Researcher: The antibody Fv covers a helical stretch and an adjoining loop near the N-terminus of integration host factor subunit beta from Treponema denticola.

The target is: MKKKRSKIDIIDSVYRNNPQYQLKHINAISNLFLDELSVLLQQGIPVEIRGLGSFDFAVLHGRKNARNPKTGETVLTADRCKVRFKPGRELKEALHKIDTQELIES

The starting design is: VH: EVQLQESGPSLVKPSQTLSLTCSVTGDSVSSDVWSWIRKFPGNKLEYMGYIFLSGSTYYHPSLKSRISITRDTSKNQYYLQLNSVTTEDTATYYCARIDDGYWGQGTSVTVSS VL: DIVLTQSPATLSVTPGDSVSLSCRASQSINNYLHWYQQKSHESPRLLIKYASTRESGIPSRFSGSGSGTDFTLSINSVETEDFGMYFCQQNYNMPYTFGGGTKLEIK

Folding the sequences together gives this model.
Amino acid sequence: MKKKRSKIDIIDSVYRNNPQYQLKHINAISNLFLDELSVLLQQGIPVEIRGLGSFDFAVLHGRKNARNPKTGETVLTADRCKVRFKPGRELKEALHKIDTQELIES
Amino acid sequence: EVQLQESGPSLVKPSQTLSLTCSVTGDSVSSDVWSWIRKFPGNKLEYMGYIFLSGSTYYHPSLKSRISITRDTSKNQYYLQLNSVTTEDTATYYCARIDDGYWGQGTSVTVSS
Amino acid sequence: DIVLTQSPATLSVTPGDSVSLSCRASQSINNYLHWYQQKSHESPRLLIKYASTRESGIPSRFSGSGSGTDFTLSINSVETEDFGMYFCQQNYNMPYTFGGGTKLEIK
């Protein structure tokens, strides 16, 4: 089973591979980058990051035929928005090489 | 002002485990990266590894099978453990926040039967 | 690992002399080279970072120069408190490495 990595683990990898930069600067810039990305996504703006993939949006449709169990009346639940990540070509090619048996068993 | 102080035994027998403590004042062990370095007789310095903000570690490849760096954030301390020592591990050991040039005073450890 | 070679191993001088200490890297490390002083029974003291930037509180008689593979620490008019060991250290790649040191001693 592969352990989930967090933002701080990614920052550790950046520092480890680029120790010439001060940790405090790596940490600050990484957080600023992610904050700006989050702001764009909160505004519904699609984002493409070449070499990684893109973020866009899908609509989750509400139910029109749901019933109130007390009254029997039809109620409407609102549409919702979700963000989707689509791997870019390079990432897709790398994913074809992953041992799927290891993912399932872990 | 950040200060670091090493403590631990000055004599360890071969095949035993060397355990050292670094006590930190003036900043949190969970807010920066903290290192262990040793100086051999003859003045050769070796970077041993670090513990990161998350508790993740980096170890020098030559030590990876024997070294462990851990911390206790409630005591504001971090630790070096070096297993299966030999006389070649005789050195002065330093804890450091190396990016800022902050070093402890060092502690001399002799490995001898 | 990046090897740092310091020369000379020992430098014997009279106070007031000016000296240069050499550090050579086994590959280009741009300016990611730092200089430390260590006196007997003391912790290392950072003098110069990034080849040429003097740390706060370090006397102006200390200066650093060089880039790539060849680096120099200069001490203009050595004072009696300057005697001790001098090390270079690189942070271009992990693991960090140190030079073998230059001992500055009184003649």
């Amino acid at each position: 089973m592969k352990k989930k990595r967090s933002k701080i683990d990614i920052i550790d990898s950046v520092y480890r591979n680029n120790p010439q930069y001060q940790l405090k600067h790596i940490n600050a810039i990484s957080n600023l980058f992610l904050d700006e990305l989050s702001v764009l996504l909160q505004q519904g703006i699609p984002v493409e990051i070449r070499g990684l993939g893109s973020f866009d949006f899908a609509v989750l449709h509400g139910r029109k035929n749901a019933r109130n169990p007390k009254t029997g009346e039809t109620v409407l639940t609102a549409d919702r928005c979700k963000v989707r990540f689509k791997p870019g070509r390079e990432l897709k090619e790398a994913l074809h090489k992953i041992d799927t048996q290891e993912l399932i068993e872990s | 002002e950040v200060q670091l102080q090493e403590s631990g035994p000055s004599l360890v027998k071969p095949s035993q485990t060397l355990s050292l403590t670094c006590s930190v004042t003036g900043d949190s062990v969970s807010s920066d990266v903290w290192s262990w370095i040793r100086k051999f007789p003859g003045n050769k310095l070796e970077y041993m590894g670090y513990i990161f903000l998350s508790g993740s570690t980096y170890y020098h490849p030559s030590l990876k099978s024997r070294i462990s760096i851990t911390r206790d954030t409630s005591k504001n301390q971090y630790y070096l453990q070096l297993n299966s020592v030999t006389t070649e591990d005789t050195a002065t050991y330093y804890c450091a926040r190396i990016d800022d040039g902050y070093w402890g005073q060092g502690t001399s450890v002799t490995v001898s039967s | 690992d990046i090897v740092l070679t310091q020369s000379p191993a020992t430098l014997s001088v009279t106070p007031g002399d000016s000296v240069s200490l050499s550090c050579r890297a086994s590959q280009s490390i741009n300016n990611y080279l730092h200089w430390y002083q260590q006196k007997s029974h003391e912790s290392p003291r950072l003098l110069i970072k990034y080849a040429s930037t003097r740390e706060s509180g370090i006397p102006s008689r200390f200066s650093g120069s060089g880039s790539g593979t060849d680096f120099t620490l200069s001490i203009n008019s050595v004072e009696t408190e300057d005697f001790g060991m001098y090390f270079c250290q690189q942070n271009y790649n992990m693991p960090y490495t140190f030079g073998g040191g230059t001992k500055l001693e009184i003649k």

Modeller: Every structure and outcome here is a computed prediction, not a measurement. Numbering is sequential along each chain. H: and L: mark the binder's heavy and light chains, and unprefixed residues are the target's.

Researcher: H:Thr57 in CDR-H2 hydrogen-bonds to Arg16 through its backbone, and L:Tyr32 in CDR-L1 rests against Gln20. If the starting design acquires H:p.Thr57Ser and L:p.Tyr32Arg, which way does binding move?

Modeller: Sharply downward, in the prediction. The mutant has no reliable placement on the target, so neither the cause nor the mutation responsible is clear.

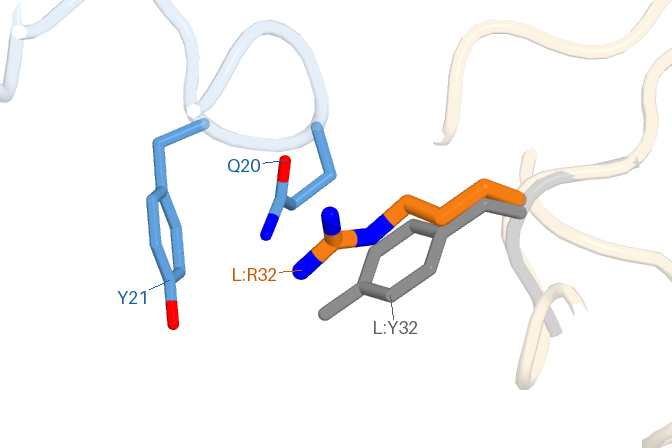
L:p.Tyr32Arg is overlaid on the earlier pose near Gln20 and Tyr21, with the old side chain gray, the new one orange and target residues blue. The close-ups each come from a single predicted structure, whose polar contacts are dashed; the description keeps to bonds found in a majority of the models.

Researcher: H:Asp99 in CDR-H3 hydrogen-bonds to Tyr15. Does the binder bind better with H:p.Asp99Leu?

Modeller: No, it is predicted to bind far worse, and its position becomes uncertain. Leucine is similar in size but cannot accept that hydrogen bond, which suggests the carboxylate is an anchor.

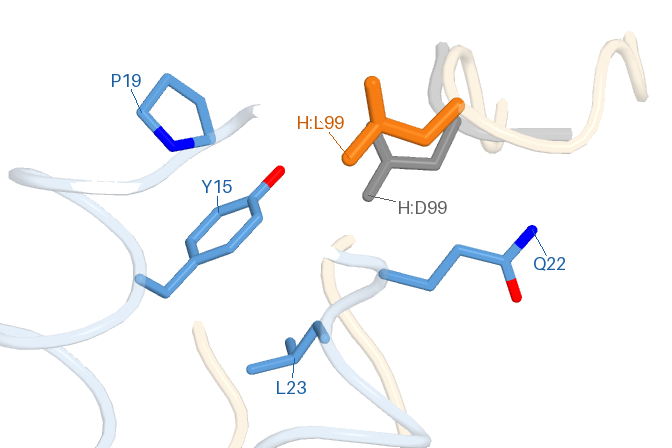
H:p.Asp99Leu is shown with Tyr15, Pro19, Gln22 and Leu23.

Researcher: L:Met94 in CDR-L3 lies against Pro19. With L:p.Met94Ala as the only difference, would binding remain the same?

Modeller: No, it is expected to decrease, and no dependable arrangement emerges. Alanine is probably too short to cover the nonpolar proline ring.

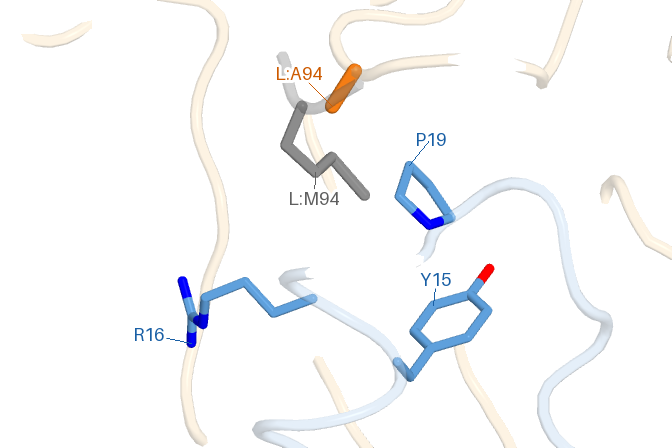
L:p.Met94Ala is shown with Tyr15, Arg16 and Pro19.

Researcher: Does L:p.Tyr32Phe, at the residue touching Gln20, push affinity up or down?

Modeller: Neither, by the prediction, so the starting design remains the running best. Phenylalanine keeps the Gln20 contact, and the hydroxyl seems dispensable.

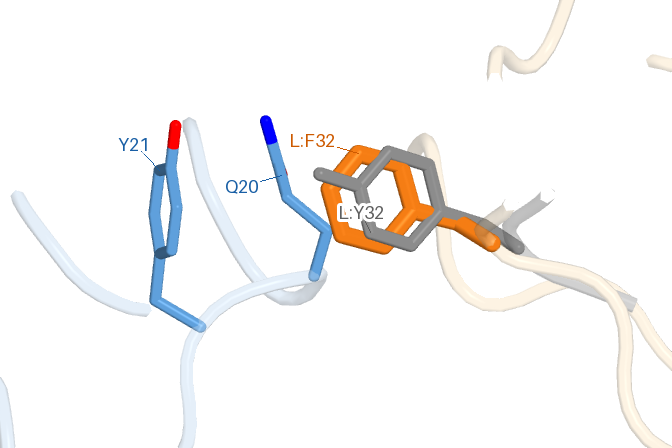
L:p.Tyr32Phe is shown with Gln20 and Tyr21.

Researcher: H:Val33 in CDR-H1 nestles against Tyr15 and Leu23. Would H:p.Val33Met raise or lower binding?

Modeller: It is predicted to lower it greatly, leaving no trustworthy pose. Both residues are hydrophobic, so the longer methionine may simply lack room.

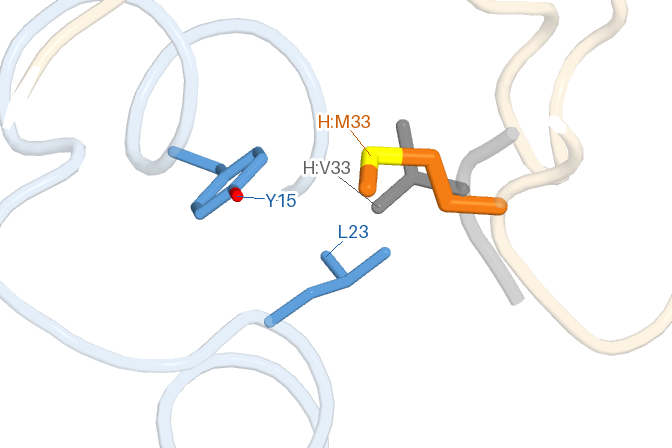
H:p.Val33Met is shown with Tyr15 and Leu23.

Researcher: In CDR-H2, H:Phe52 contacts Ile8, Ile11, Asp12, Tyr15 and Leu23, while H:Leu53 meets Ile8 and Leu23. Do H:p.Phe52Tyr and H:p.Leu53Ile make a better binder?

Modeller: No, a far worse one in the model, without a settled orientation. An added hydroxyl or a shifted branch could disturb this largely nonpolar patch, but I cannot separate them.

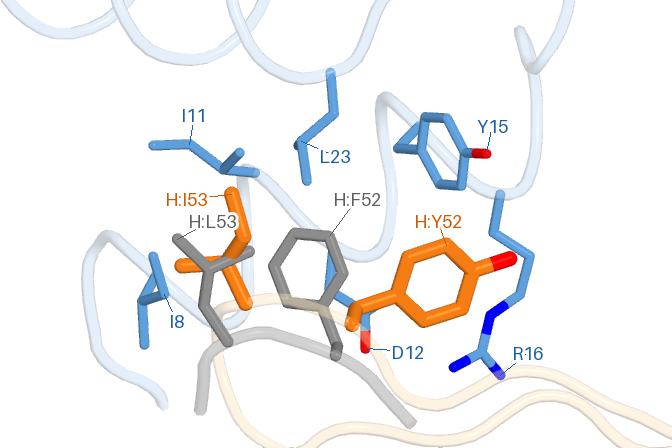
H:p.Phe52Tyr and H:p.Leu53Ile are overlaid on the earlier pose, with Ile8, Ile11, Asp12, Tyr15, Arg16 and Leu23.

Researcher: L:Tyr92 in CDR-L3 only grazes Pro19 and Gln20. If the running best acquires L:p.Tyr92Asn, where does binding go?

Modeller: Upward, the prediction says, and this becomes the running best. Asparagine is just as peripheral, but H:Asp99 gains a hydrogen bond to the Leu23 backbone. The local contacts don't explain the gain, which may be indirect.

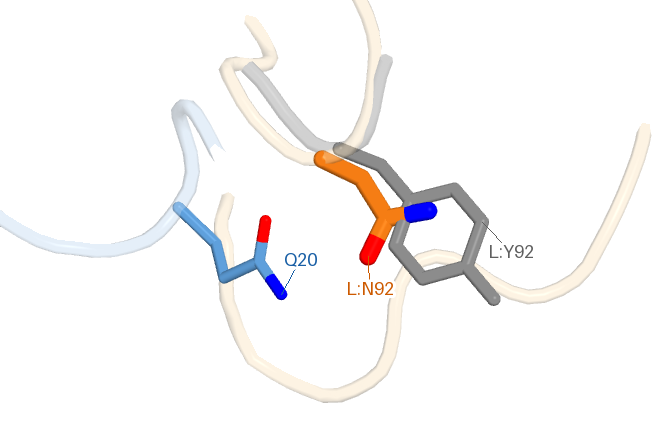
L:p.Tyr92Asn is shown with Gln20.

Researcher: L:Tyr32 still touches Gln20, and L:Tyr96 in CDR-L3 hydrogen-bonds to Tyr15 and leans on Pro19. Is binding better with L:p.Tyr32Asn and L:p.Tyr96Phe?

Modeller: Yes, predicted binding improves, and both carry forward. The Gln20 and Pro19 contacts survive, though the bond from L:96 to Tyr15 goes. H:Asp99 now touches Gln22, and Lys24 gains a salt bridge with H:Asp32 while coming near the like-charged H:Arg97. The interface may be settling differently, but neither mutation alone can take the credit.

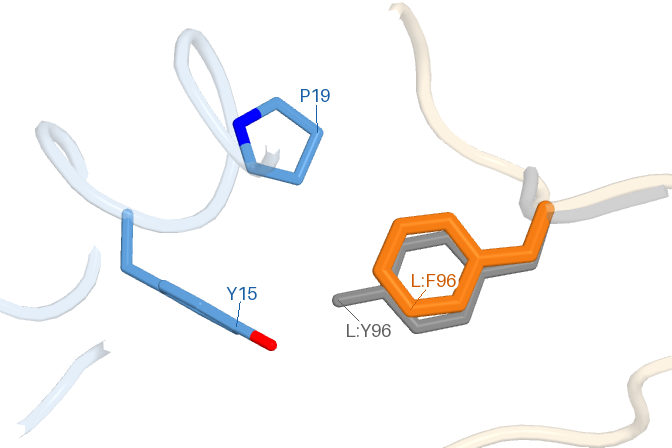
L:p.Tyr96Phe is shown with Tyr15 and Pro19.

Researcher: L:Tyr50 in CDR-L2 hydrogen-bonds to the Gln20 backbone. L:Asn91 in CDR-L3 bonds to the Pro19 backbone and pairs backbone to backbone with Gln20. Would binding stay the same with L:p.Tyr50Gln and L:p.Asn91Ile?

Modeller: No, computed binding decreases. The Gln20 bonds persist, but isoleucine has no amide for the Pro19 backbone, and the H:Asp32 salt bridge disappears. The missing amide is a plausible cause, though it is not isolated.

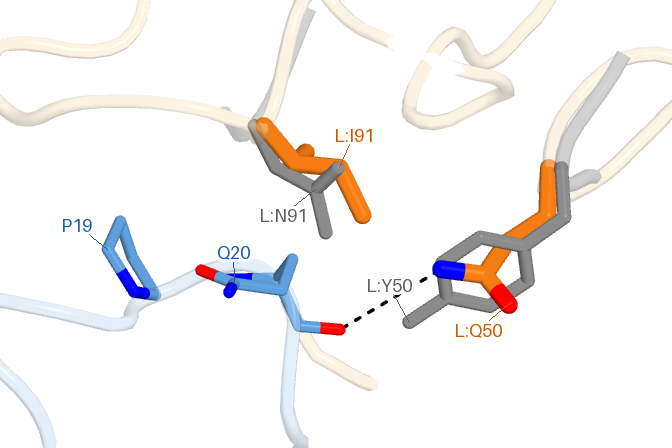
L:p.Asn91Ile and L:p.Tyr50Gln are shown with Pro19 and Gln20.

Researcher: H:Ser54 in CDR-H2 touches Ile8, and H:Asp99 now bonds to Tyr15, Gln22 and the Leu23 backbone. Do H:p.Ser54Ala and H:p.Asp99Glu push affinity up or down?

Modeller: Down, as modelled. Alanine still meets Ile8. Glutamate keeps the Leu23 bond but loses those to Tyr15 and Gln22, and H:Asp32 and H:Arg97 both part from Lys24. Glutamate's extra carbon probably misplaces the carboxylate, although alanine may contribute.

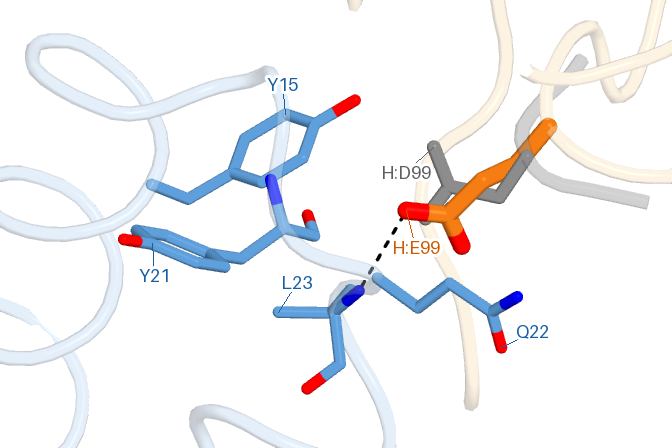
H:p.Asp99Glu is shown with Tyr15, Tyr21, Gln22 and Leu23.

Researcher: H:Phe52 now sits against Ile11, Asp12, Tyr15 and Leu23. Would H:p.Phe52Leu raise or lower binding?

Modeller: It is predicted to raise it, giving a new running best. Leucine touches just Asp12 and Tyr15. H:Ser56 gains a hydrogen bond to Arg16, while H:Tyr58 loses its packing against Arg16 and the H:Asp32 salt bridge goes. A smaller hydrophobic residue may let CDR-H2 sit better along the helix, despite touching less itself.

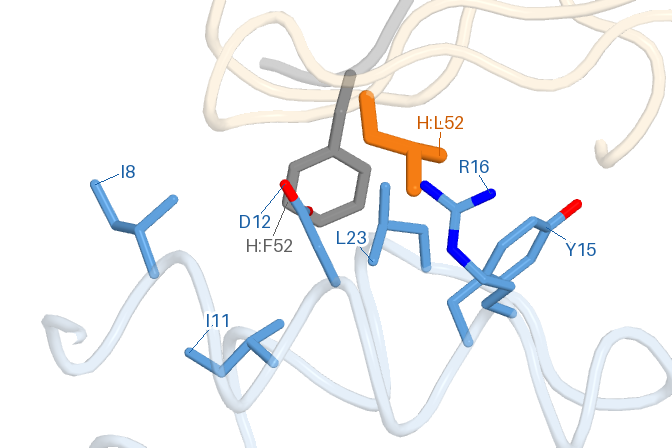
H:p.Phe52Leu is shown with Ile8, Ile11, Asp12, Tyr15, Arg16 and Leu23.

Researcher: H:Tyr50 in CDR-H2 lies against Tyr15, and H:Thr57 retains its backbone bond to Arg16. Do H:p.Tyr50Lys and H:p.Thr57His make a better binder?

Modeller: No, a worse one by prediction. Histidine keeps the backbone bond, lysine adds a hydrogen bond to Tyr15, and H:Leu52 and L:Met94 gain contacts. However, H:Leu53 loses packing on Asp12, H:Asp99 loses packing on Tyr15, and L:Asn91 releases the Pro19 backbone. A charge replacing the aromatic ring may unsettle its neighbors, but histidine is not ruled out.

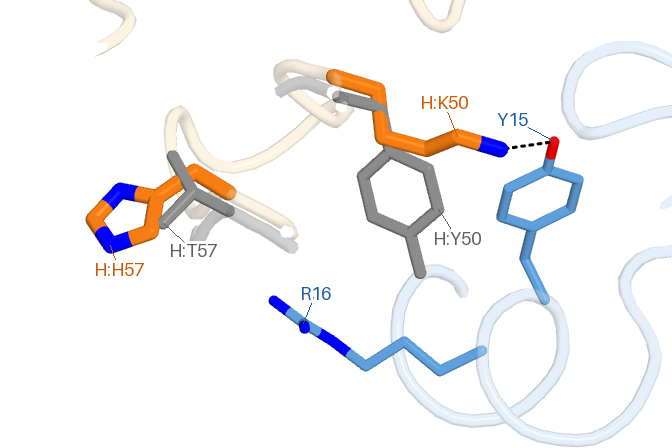
H:p.Tyr50Lys and H:p.Thr57His are shown with Tyr15 and Arg16.

Researcher: H:Ser54 now bonds to Asp12 through both side chain and backbone, and H:Tyr58 merely brushes Arg16. With H:p.Ser54Gln and H:p.Tyr58Phe, which way would binding move?

Modeller: Probably nowhere; the prediction stays about flat, and neither is kept. Glutamine gives up the side-chain bond to Asp12, keeps the backbone one, bonds to Ser6 and touches Ile8 and Asp9. That looks like an even trade, with phenylalanine still marginal.

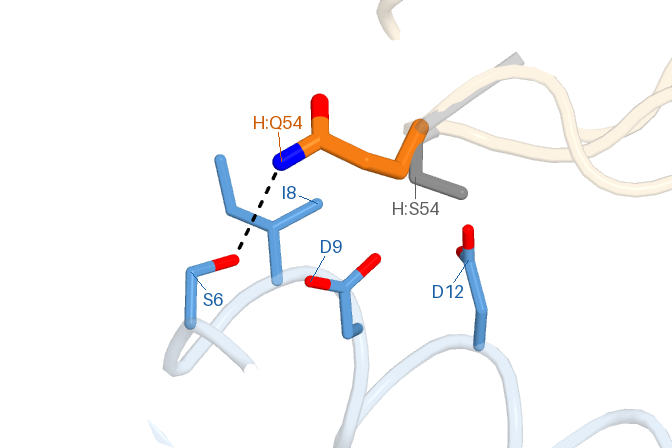
H:p.Ser54Gln is shown with Ser6, Ile8, Asp9 and Asp12.

Researcher: H:Leu52 rests on Asp12 and Tyr15. Is binding better with H:p.Leu52Asp?

Modeller: No, it is predicted to be worse. Arg16 gains a salt bridge with the aspartate and a bond from H:Tyr50, but loses its bond from H:Ser56. The new carboxylate also sits close to Asp12 and no longer covers Tyr15. Repulsion and lost packing probably outweigh the salt bridge.

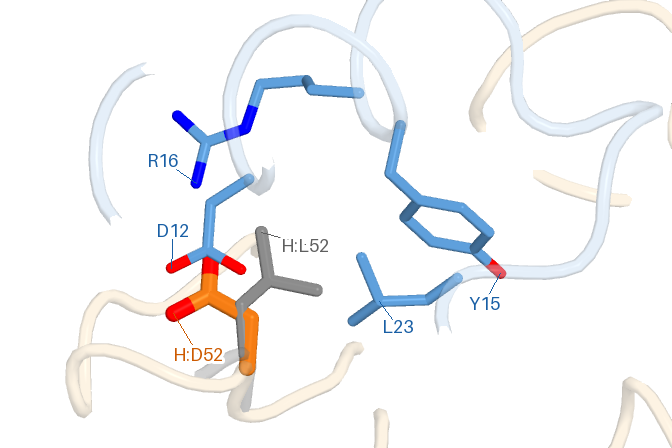
H:p.Leu52Asp is shown with Asp12, Tyr15, Arg16 and Leu23.

Researcher: H:Thr57 reaches Arg16 through its backbone. With H:p.Thr57Tyr alone, would binding remain the same?

Modeller: Yes, computed binding is about the same, so threonine stays. The backbone bond persists, and the ring apparently finds nothing to engage.

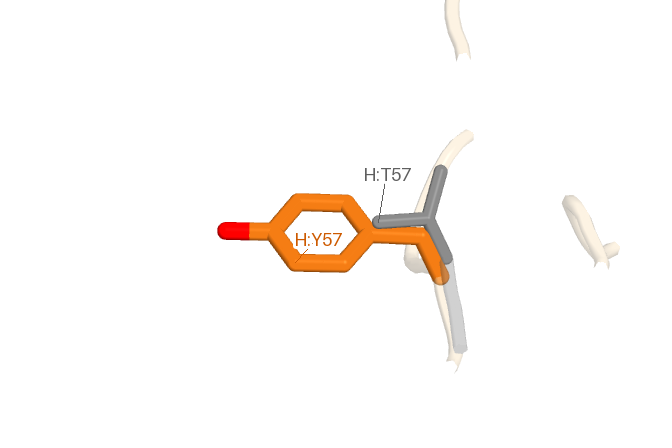
H:p.Thr57Tyr is shown, with no target residue close enough to draw.

Researcher: At that same backbone contact with Arg16, does H:p.Thr57Val push affinity up or down?

Modeller: Neither direction, the prediction suggests, and the running best stands. Valine only skims Arg16, so even the backbone bond seems to matter little here.

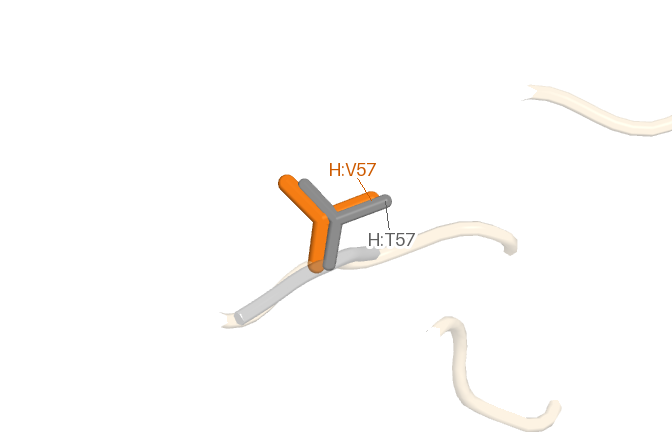
H:p.Thr57Val is shown, with no target residue close enough to draw.

Researcher: Which design is best overall?

Modeller: The one carrying H:p.Phe52Leu, L:p.Tyr32Asn, L:p.Tyr92Asn and L:p.Tyr96Phe. It is predicted to bind far better than the start, with a confidently modelled interface.

Its sequence is: VH: EVQLQESGPSLVKPSQTLSLTCSVTGDSVSSDVWSWIRKFPGNKLEYMGYILLSGSTYYHPSLKSRISITRDTSKNQYYLQLNSVTTEDTATYYCARIDDGYWGQGTSVTVSS VL: DIVLTQSPATLSVTPGDSVSLSCRASQSINNNLHWYQQKSHESPRLLIKYASTRESGIPSRFSGSGSGTDFTLSINSVETEDFGMYFCQQNNNMPFTFGGGTKLEIK

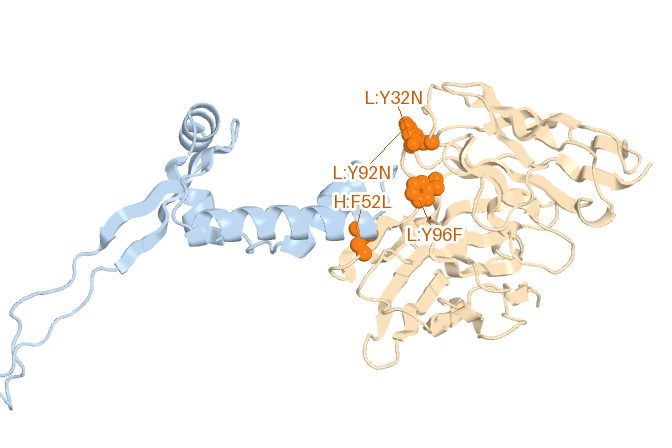
The final complex shows the target in pale blue, the binder in pale orange and the changed side chains as orange spheres.

Researcher: What does this target want from a binder?

Modeller: The predictions favor nonpolar cover for Tyr15 and Leu23, framed by well-placed hydrogen bonds. H:Val33, H:Tyr50, H:Leu52 and H:Leu53 supply the cover, with compact side chains preferred at H:33 and H:52. The short carboxylate of H:Asp99 bonds to Tyr15, while H:Ser54 and H:Ser56 serve Asp12 and Arg16.

On the target's loop, they favor hydrophobic reach toward Pro19, from L:Met94 and L:Phe96, and polar groups for the exposed backbone, from L:Asn91 and L:Tyr50. Asparagine suits the peripheral L:92, and H:57 tolerates tyrosine or valine without gain.

They disfavor lengthening H:33, shortening L:94, removing the H:99 carboxylate and putting a negative charge at H:52 beside Asp12. Extra contacts, even a salt bridge, bring no predicted benefit unless they suit their surroundings.